Student: An arginine ringed by the binder's acidic side chains stands out at this site. The target is the replication-associated protein ORF2/G2P domain-containing protein from Lactobacillales, possibly just one domain of it.

The target sequence is: MQNQANRYYSGDYQEVAIVPVEEEKQHRKKKTAKQHKTEYLTRPAQQLVNDRNTFRWMRVALQGNFGKGDYFLTLTFKAGELPPPKDIRKAKYFLSDVFLRGCRRKYQKLDQPFKYIWVLEYELDENGDYLKRAHFHIVINSVSGISRDDIEDCWARGRKNARKSLGRVHAKRLIPTEEGLLDLAKYLSKGQRWKKSAKIWNCSNNLERPKKQKRKKIFSFRQMEKMAMSNDLGYDLIASKYPNHHIQEIIFKHNEFKGWHLYIKMWRKSAMVERRNE

The starting 64-residue minibinder is: MTEEEKKRMAELQKEYNELYPKLMAAESAVSNPDGGYTPEEEKEIDELERKVRAVDDKEEELAS

Folding the sequences together gives this model.
């Protein structure tokens, strides 16, 4: 048994998980497998579930593609526009063909990329009626020349001179904490354990797609035990291995059968982080 | 940001995190089979929306 380091990353954000694994040879081609260590993270299922893969994907995608000044939006339906639960696909139609298309046209006119991640959330009772109205949570990038009002006005349909609002829009500017957008990622990825609830999601095709990369062993089992017992959780040793990254979080977990597991969240120190949304 | 500004930002973000779920709960509630809101519900939603927007504006001003 040996340690394996897995790197999960997008943009300037990365996570490193150093976990015990058994050596596996039958799953790999000789040189070709080693040359293609990098792969995309598996996309979450269309109907989001509360699991580690969904949270990891959302966390890495959000942290790597969005930042300060971008928008977190909530789109709701007014009474006459709310699709009934049996016709919930109509809600997705309003999002894609009205809101996202309207935004995309505005961004395209400025030759700016339009990036998004959205989640549709609703809750039904035992009869299939709403307990919570269908609504969207959306993260989009901001660009100079397109205001909050311009974006909010896209949640309307009809002819140019007679557009009718579909409902309310609540737009918030993102202001990352020292942990970045972790709370937002948790909120967007939080699955409901309720069988009557459904979360549907999608993202734009121009995101820096979350990736996974296997890395060589970085710390020995002995080193990890010493780090886990230290006052700084091995901060200096980790910083020496990742001199170009700011360490956001260090978590050690002990498994009685497999030993220590180490999870690290990091940001690249480059000026690129500051420029991604300015 | 200064330490005072960081502390103020944390307070604003905590306030947002307390208000936003209340707004979502009020707006997502279903009290009428036709899906309409009562005047009292409309007033509550408007008030919560105003409070949430005010916190967001303060956060944006502090961050600028």
């Amino acid at each position: 048994m040996q340690n394996q380091a897995n790197r999960y990353y997008s943009g300037d954000y990365q996570e490193v998980a150093i976990v015990p694994v058994e050596e596996e040879k039958q799953h790999r081609k000789k040189k070709t497998a080693k040359q293609h260590k990098t792969e995309y993270l598996t996309r979450p299922a269309q109907q989001l579930v509360n699991d580690r893969n969904t949270f990891r994907w959302m966390r890495v995608a959000l942290q790597g593609n969005f930042g300060k000044g971008d928008y977190f939006l909530t789109l709701t339906f007014k009474a006459g526009e709310l699709p009934p639960p049996k016709d919930i696909r109509k809600a997705k139609y309003f999002l894609s063909d009205v809101f996202l298309r309207g935004c995309r046209r505005k961004y395209q006119k400025l030759d700016q990329p339009f990036k998004y991640i959205w989640v549709l959330e609703y809750e039904l009772d035992e009869n299939g009626d709403y307990l919570k109205r269908a609504h969207f949570h959306i993260v989009i990038n901001s660009v100079s020349g397109i205001s909050r009002d311009d974006i909010e006005d896209c949640w309307a349909r009809g002819r140019k001179n007679a557009r009718k609002s579909l409902g309310r829009v609540h737009a918030k500017r993102l202001i990352p904490t020292e942990e970045g957008l972790l709370d937002l990622a948790k909120y967007l990825s939080k699955g409901q354990r309720w069988k009557k609830s459904a979360k549907i999601w999608n993202c734009s095709n121009n995101l820096e797609r979350p990736k996974k990369q296997k890395r060589k062993k970085i710390f020995s089992f002995r080193q990890m035990e010493k780090m886990a017992m230290s006052n700084d959780l091995g901060y200096d040793l980790i910083a020496s291995k990742y001199p170009n990254h700011h360490i956001q979080e260090i978590i050690f977990k002990h498994n009685e059968f497999k030993g220590w597991h180490l999870y690290i969240k990091m940001w690249r120190k480059s000026a690129m982080v500051e420029r991604r949304n300015e | 940001m200064t330490e005072e500004e960081k502390k103020r930002m944390a307070e604003l973000q905590k306030e947002y995190n307390e208000l936003y779920p209340k707004l979502m709960a009020a707006e997502s509630a279903v009290s009428n089979p036709d899906g309409g809101y009562t005047p009292e519900e409309e007033k509550e939603i408007d008030e919560l929306e105003r409070k949430v927007r005010a916190v967001d504006d303060k956060e944006e001003e502090l961050a600028s």

How do they fit together?

Tutor: That arginine is the target's Arg168, which forms salt bridges with binder Glu27, Glu42, Asp46 and Glu49. The binder's two helices lie against the target's strands, and the loop between them meets target Arg133. All structures and binding effects here are computed, not measured. We compare each design with the baseline, the best one so far.

Student: What verdict would you give E27N/V30E?

Tutor: Very unfavourable; predicted binding falls sharply. In the baseline, Glu27 on helix 1 pairs with target Arg168, hydrogen-bonds to His170 and rests on Thr76, while the binder's loop residue Val30 touches target Tyr130. The variant cannot be placed reliably, so its contacts are unknown. Losing either the charge or the nonpolar contact could be responsible.

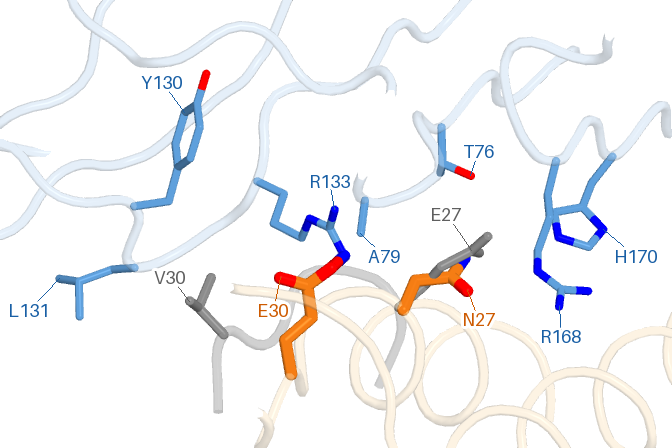
E27N/V30E near target Thr76, Tyr130, Arg168 and His170, with old side chains gray, new ones orange and target residues blue. These views use one predicted model apiece and draw its polar contacts as dashes; the text counts only contacts that most of the models share.

Student: Could you tell me if Y20F makes this a weaker binder?

Tutor: Not weaker; it is predicted to be much stronger, and becomes the baseline. Tyr20 on helix 1 lies against target Phe72 and Tyr187 and hydrogen-bonds to Thr74 and His137. Phenylalanine keeps the aromatic packing and gives up those bonds. Perhaps they do not repay the cost of taking the hydroxyl out of water.

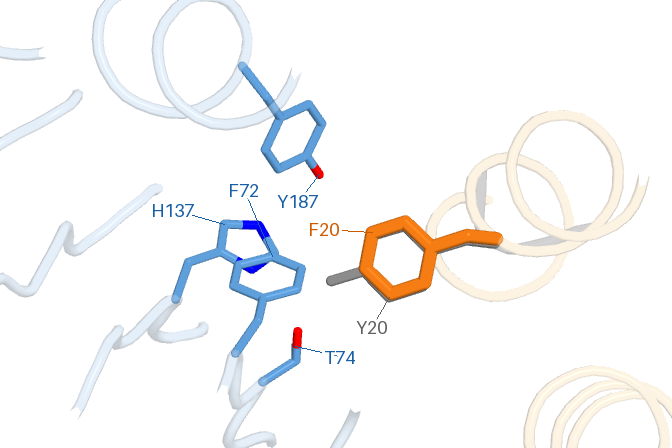
Y20F among target Phe72, Thr74, His137 and Tyr187.

Student: How's binding affected by E49Q/D56N?

Tutor: Positively, in the prediction, so both helix 2 substitutions are kept. Gln49 loses the salt bridge to target Arg168 but retains its hydrogen bond to His170. Asn56 trades salt bridges with target Arg148 and Lys172, and a bond to the Arg173 backbone, for a hydrogen bond to Lys172. Binder Glu60 also loses its bridge to target Arg173. Neutral amides may be cheaper to bury here, though neither substitution is tested alone.

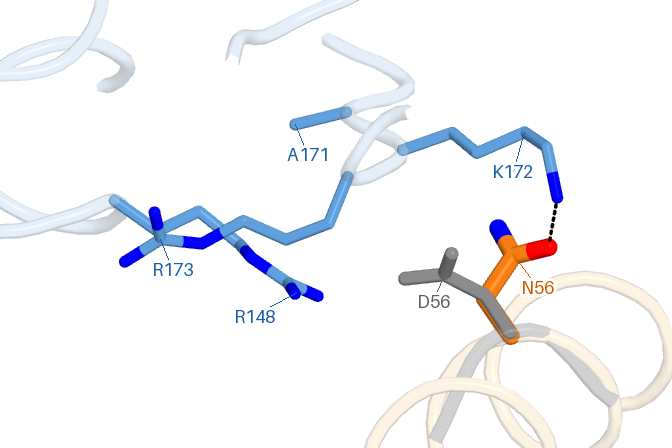
D56N beside target Arg148, Ala171, Lys172 and Arg173.

Student: What's the likely effect of Q13R/A29E/R53K?

Tutor: A predicted gain in binding, and all three join the baseline. Arg13 on helix 1 keeps the hydrogen bond to the backbone of target Ile175 and reaches Thr177. In the loop, Glu29 adds contact with target Lys132, while neighbouring Val30 gains a backbone bond to target Leu131. Lys53 on helix 2 stays near target Arg148 but no longer presses against that like charge. Any of these could contribute.

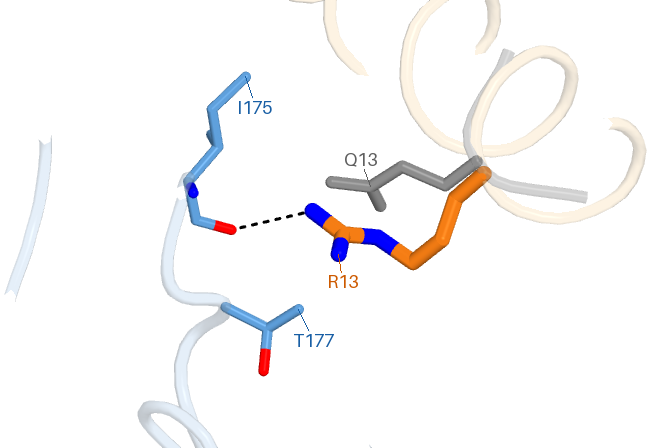
Q13R beside target Ile175 and Thr177.

Student: Is the R13V/S28Q variant a poorer binder than the baseline?

Tutor: Yes, it is modelled as poorer. Val13 loses the bond to target Ile175 and only grazes Thr177. Gln28, at the end of helix 1, keeps serine's backbone bond to target Arg133 and adds a hydrogen bond to His135. Valine's short, nonpolar side chain may explain the loss, but glutamine could share the blame.

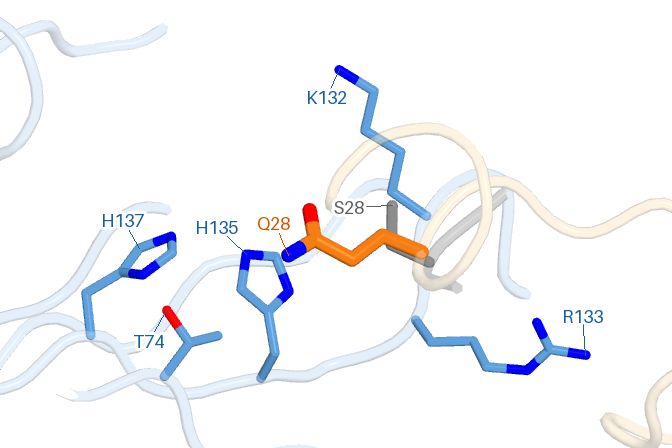
S28Q near target Lys132, Arg133 and His135.

Student: Would E27F/E29S/Q49E be a step backward?

Tutor: Yes, predicted binding worsens. Phe27 lies on target Thr74, Thr76 and His170, but cannot make glutamate's side-chain hydrogen bonds or its bridge to Arg168. Ser29 lets go of target Lys132 and scarcely meets Arg133, while Glu49 regains a bridge to target Arg168. The new contacts seem not to make up for the old ones.

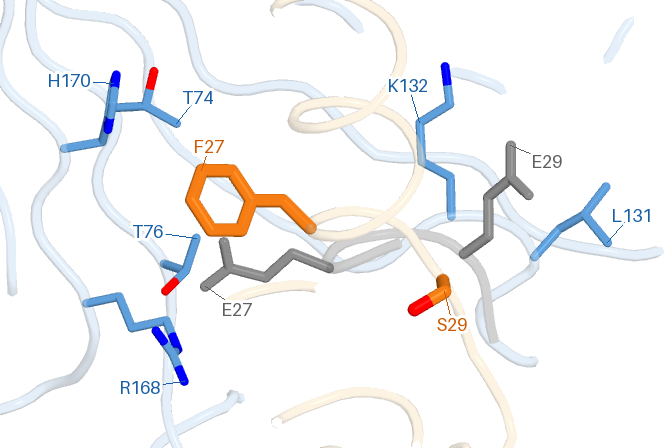
E27F/E29S near target Thr76, Lys132, Arg168 and His170.

Student: What's your verdict on Y37F?

Tutor: Neutral; computed binding is flat, and the baseline keeps tyrosine. Either ring at this loop position rests against target Arg133, suggesting that the hydroxyl adds little.

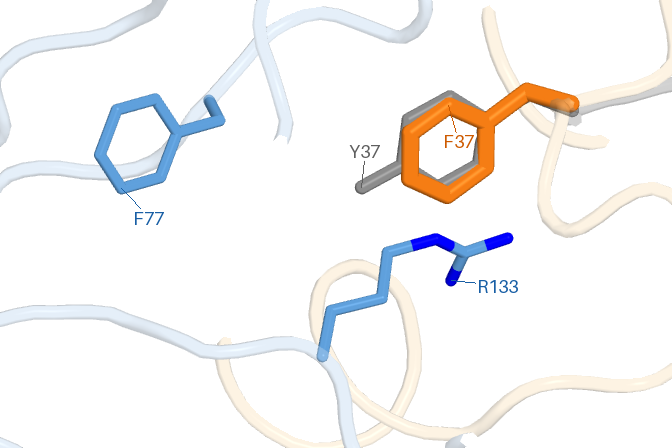
Y37F beside target Phe77 and Arg133.

Student: I was wondering whether S28W weakens binding.

Tutor: Yes, a weaker binder is predicted. Trp28 keeps the backbone bond to target Arg133 and adds packing against Lys132 and His135, so the contacts alone don't explain the drop. A bulky ring may be hard to accommodate where the backbones meet.

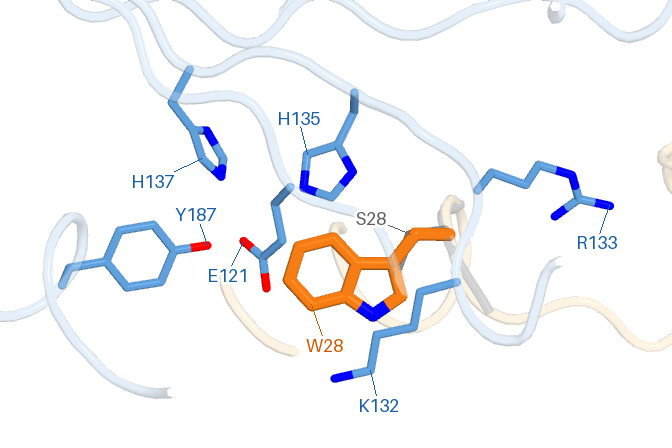
S28W near target Lys132, Arg133, His135 and His137.

Student: How's binding affected by G36W?

Tutor: It isn't, really, according to the prediction, so glycine stays. Gly36 in the loop bonds through its backbone to target Arg133. Tryptophan loses that bond and instead touches target Lys78, Ala79, Leu82 and Arg133, perhaps an even exchange.

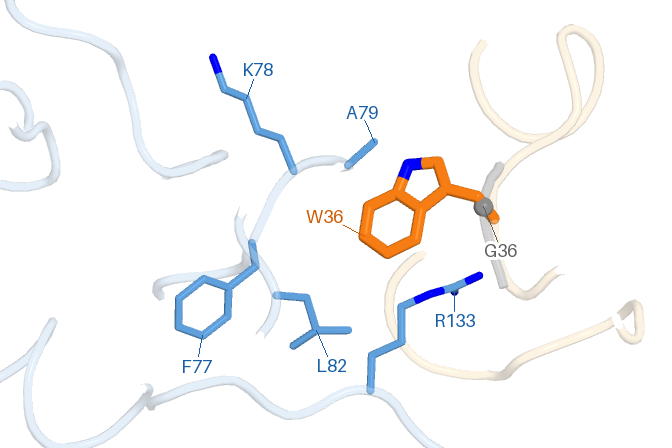
G36W beside target Lys78, Ala79, Leu82 and Arg133.

Student: What's the likely effect of M9D/S28N/E60D?

Tutor: No real change in binding is expected, and the baseline stands. Asp9 on helix 1 loses most of methionine's contact with target Ile175, while Asn28 adds contact with target His135. On helix 2, Asp60 gains a salt bridge to target Arg148 as binder Glu59 loses one to target Lys172. These changes may cancel, or each may matter little.

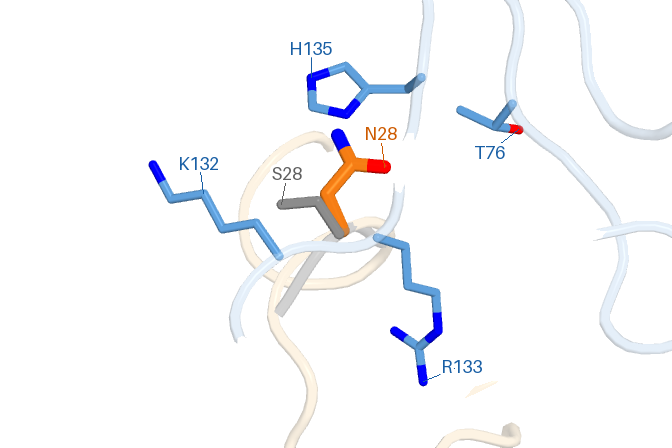
S28N near target Thr76, Lys132, Arg133 and His135.

Student: Is Y37D/I45Y a poorer binder than the baseline?

Tutor: Yes, far poorer in the prediction. Asp37 loses the ring's contact with target Arg133 and finds no stable partner. Tyr45 on helix 2 touches target Arg168, as isoleucine does, but the binder shifts and its Phe20 leaves target Phe72 and Tyr187. Either the missing ring or the added bulk could drive that movement.

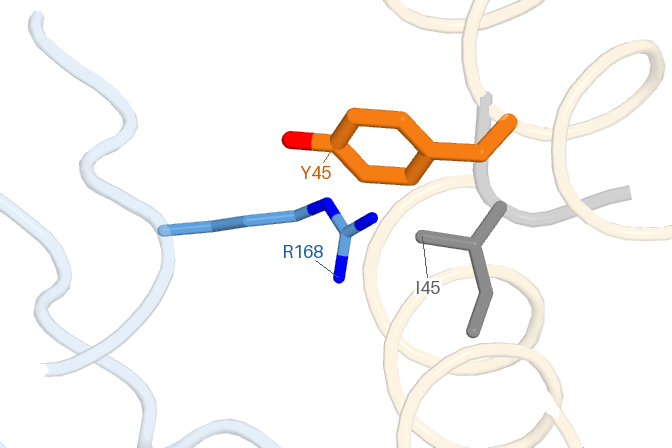
I45Y beside target Arg168.

Student: Would L23F/E29Y/Y37F be a step backward?

Tutor: Yes, modelled binding worsens. Leu23 on helix 1 sits against target His170, which Phe23 hardly reaches. Binder Glu27 loses its bonds to target His170 and Arg133, and binder Gln49 no longer rests on that histidine. Tyr29 and Phe37 preserve the contacts at their positions. Since Y37F alone is neutral, suspicion falls on the other two, especially L23F, though neither is isolated.

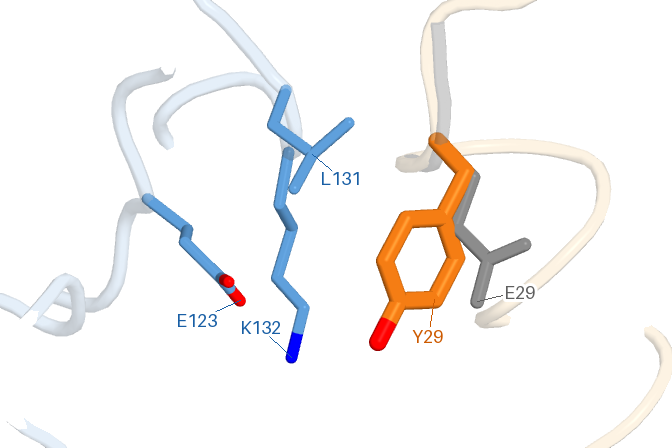
E29Y near target Glu123, Leu131 and Lys132.

Student: What verdict would you give S28F/E29L/K53R?

Tutor: Unfavourable; predicted binding goes down. Phe28 adds packing against target Thr74, Lys132 and His135, while Leu29 loses contact with that lysine. Arg53 bridges to target Glu152 but again presses against the positive Arg148. Binder Gln49 and Asn56 also lose hydrogen bonds. Bulk at position 28 is a plausible cause, given S28W, but the effects cannot be separated.

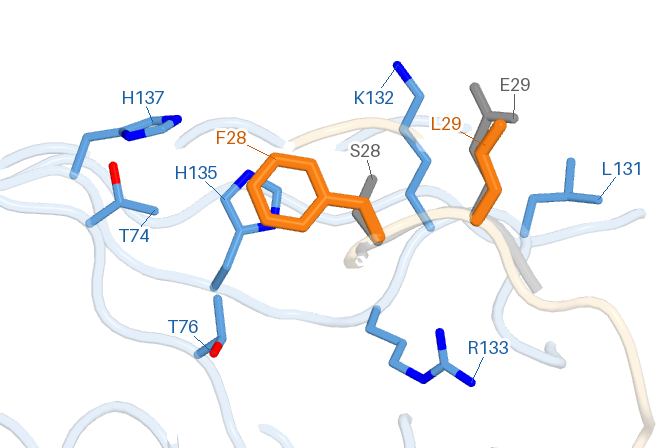
S28F/E29L near target Thr74, Lys132, Arg133 and His135.

Student: Might you tell me if S28Y/E42Y/E59D makes a weaker binder?

Tutor: Yes, it is predicted to be much weaker. In the baseline, Ser28 bonds to the backbone of target Arg133, and Glu42 and Glu59 on helix 2 pair with target Arg168 and Lys172, respectively. No trustworthy arrangement emerges for the variant, so crowding and disrupted salt bridges are only possible explanations.

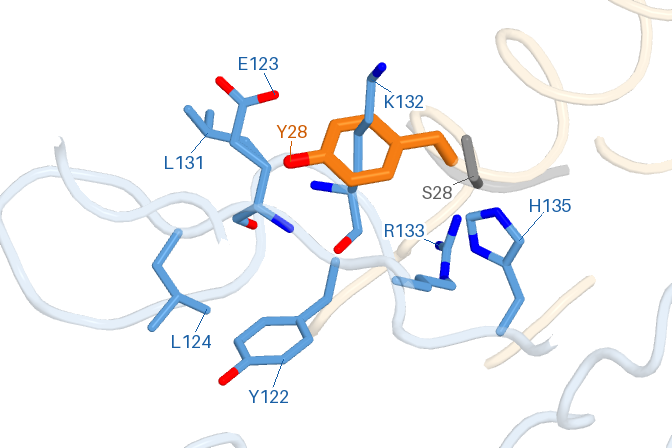
S28Y laid onto the baseline's pose, near target Leu131, Lys132, Arg133 and His135.

Student: Which design comes out best overall?

Tutor: The one carrying Q13R/Y20F/A29E/E49Q/R53K/D56N. Its interface is confidently modelled, and its predicted binding is far better than the starting design's.

Its sequence is: MTEEEKKRMAELRKEYNELFPKLMAAESEVSNPDGGYTPEEEKEIDELQRKVKAVNDKEEELAS

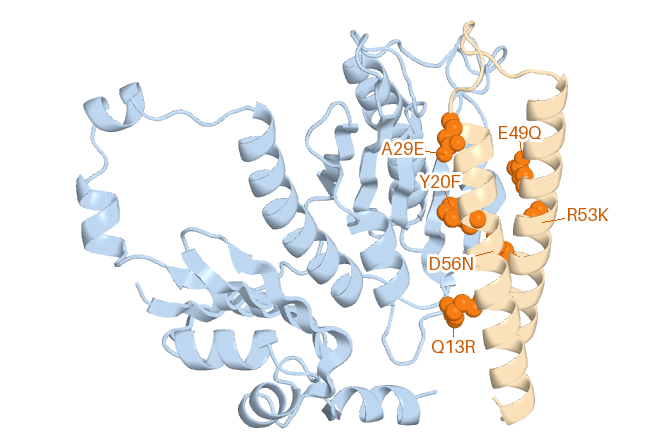
The whole final complex, with the target pale blue, the binder pale orange and side chains that differ from the start as orange spheres.

Student: So what does this target want from a binder?

Tutor: Most clearly, the predictions favor a ring without a hydroxyl at binder position 20, against target Phe72 and Tyr187. They also favor a ring at position 37, either tyrosine or phenylalanine, beside target Arg133.

The evidence from combined substitutions is less direct. It supports keeping binder Glu27, Glu42 and Ile45 around target Arg168, and binder Leu23 on target His170. It also supports neutral amides at binder positions 49 and 56, lysine at 53, a long hydrogen-bond donor at 13 for the backbone of target Ile175, and glutamate at 29 beside target Lys132.

The predictions argue against replacing the acids at binder positions 27 and 42, and against large side chains at 28, where serine already makes the backbone bond and extra contacts bring no computed gain.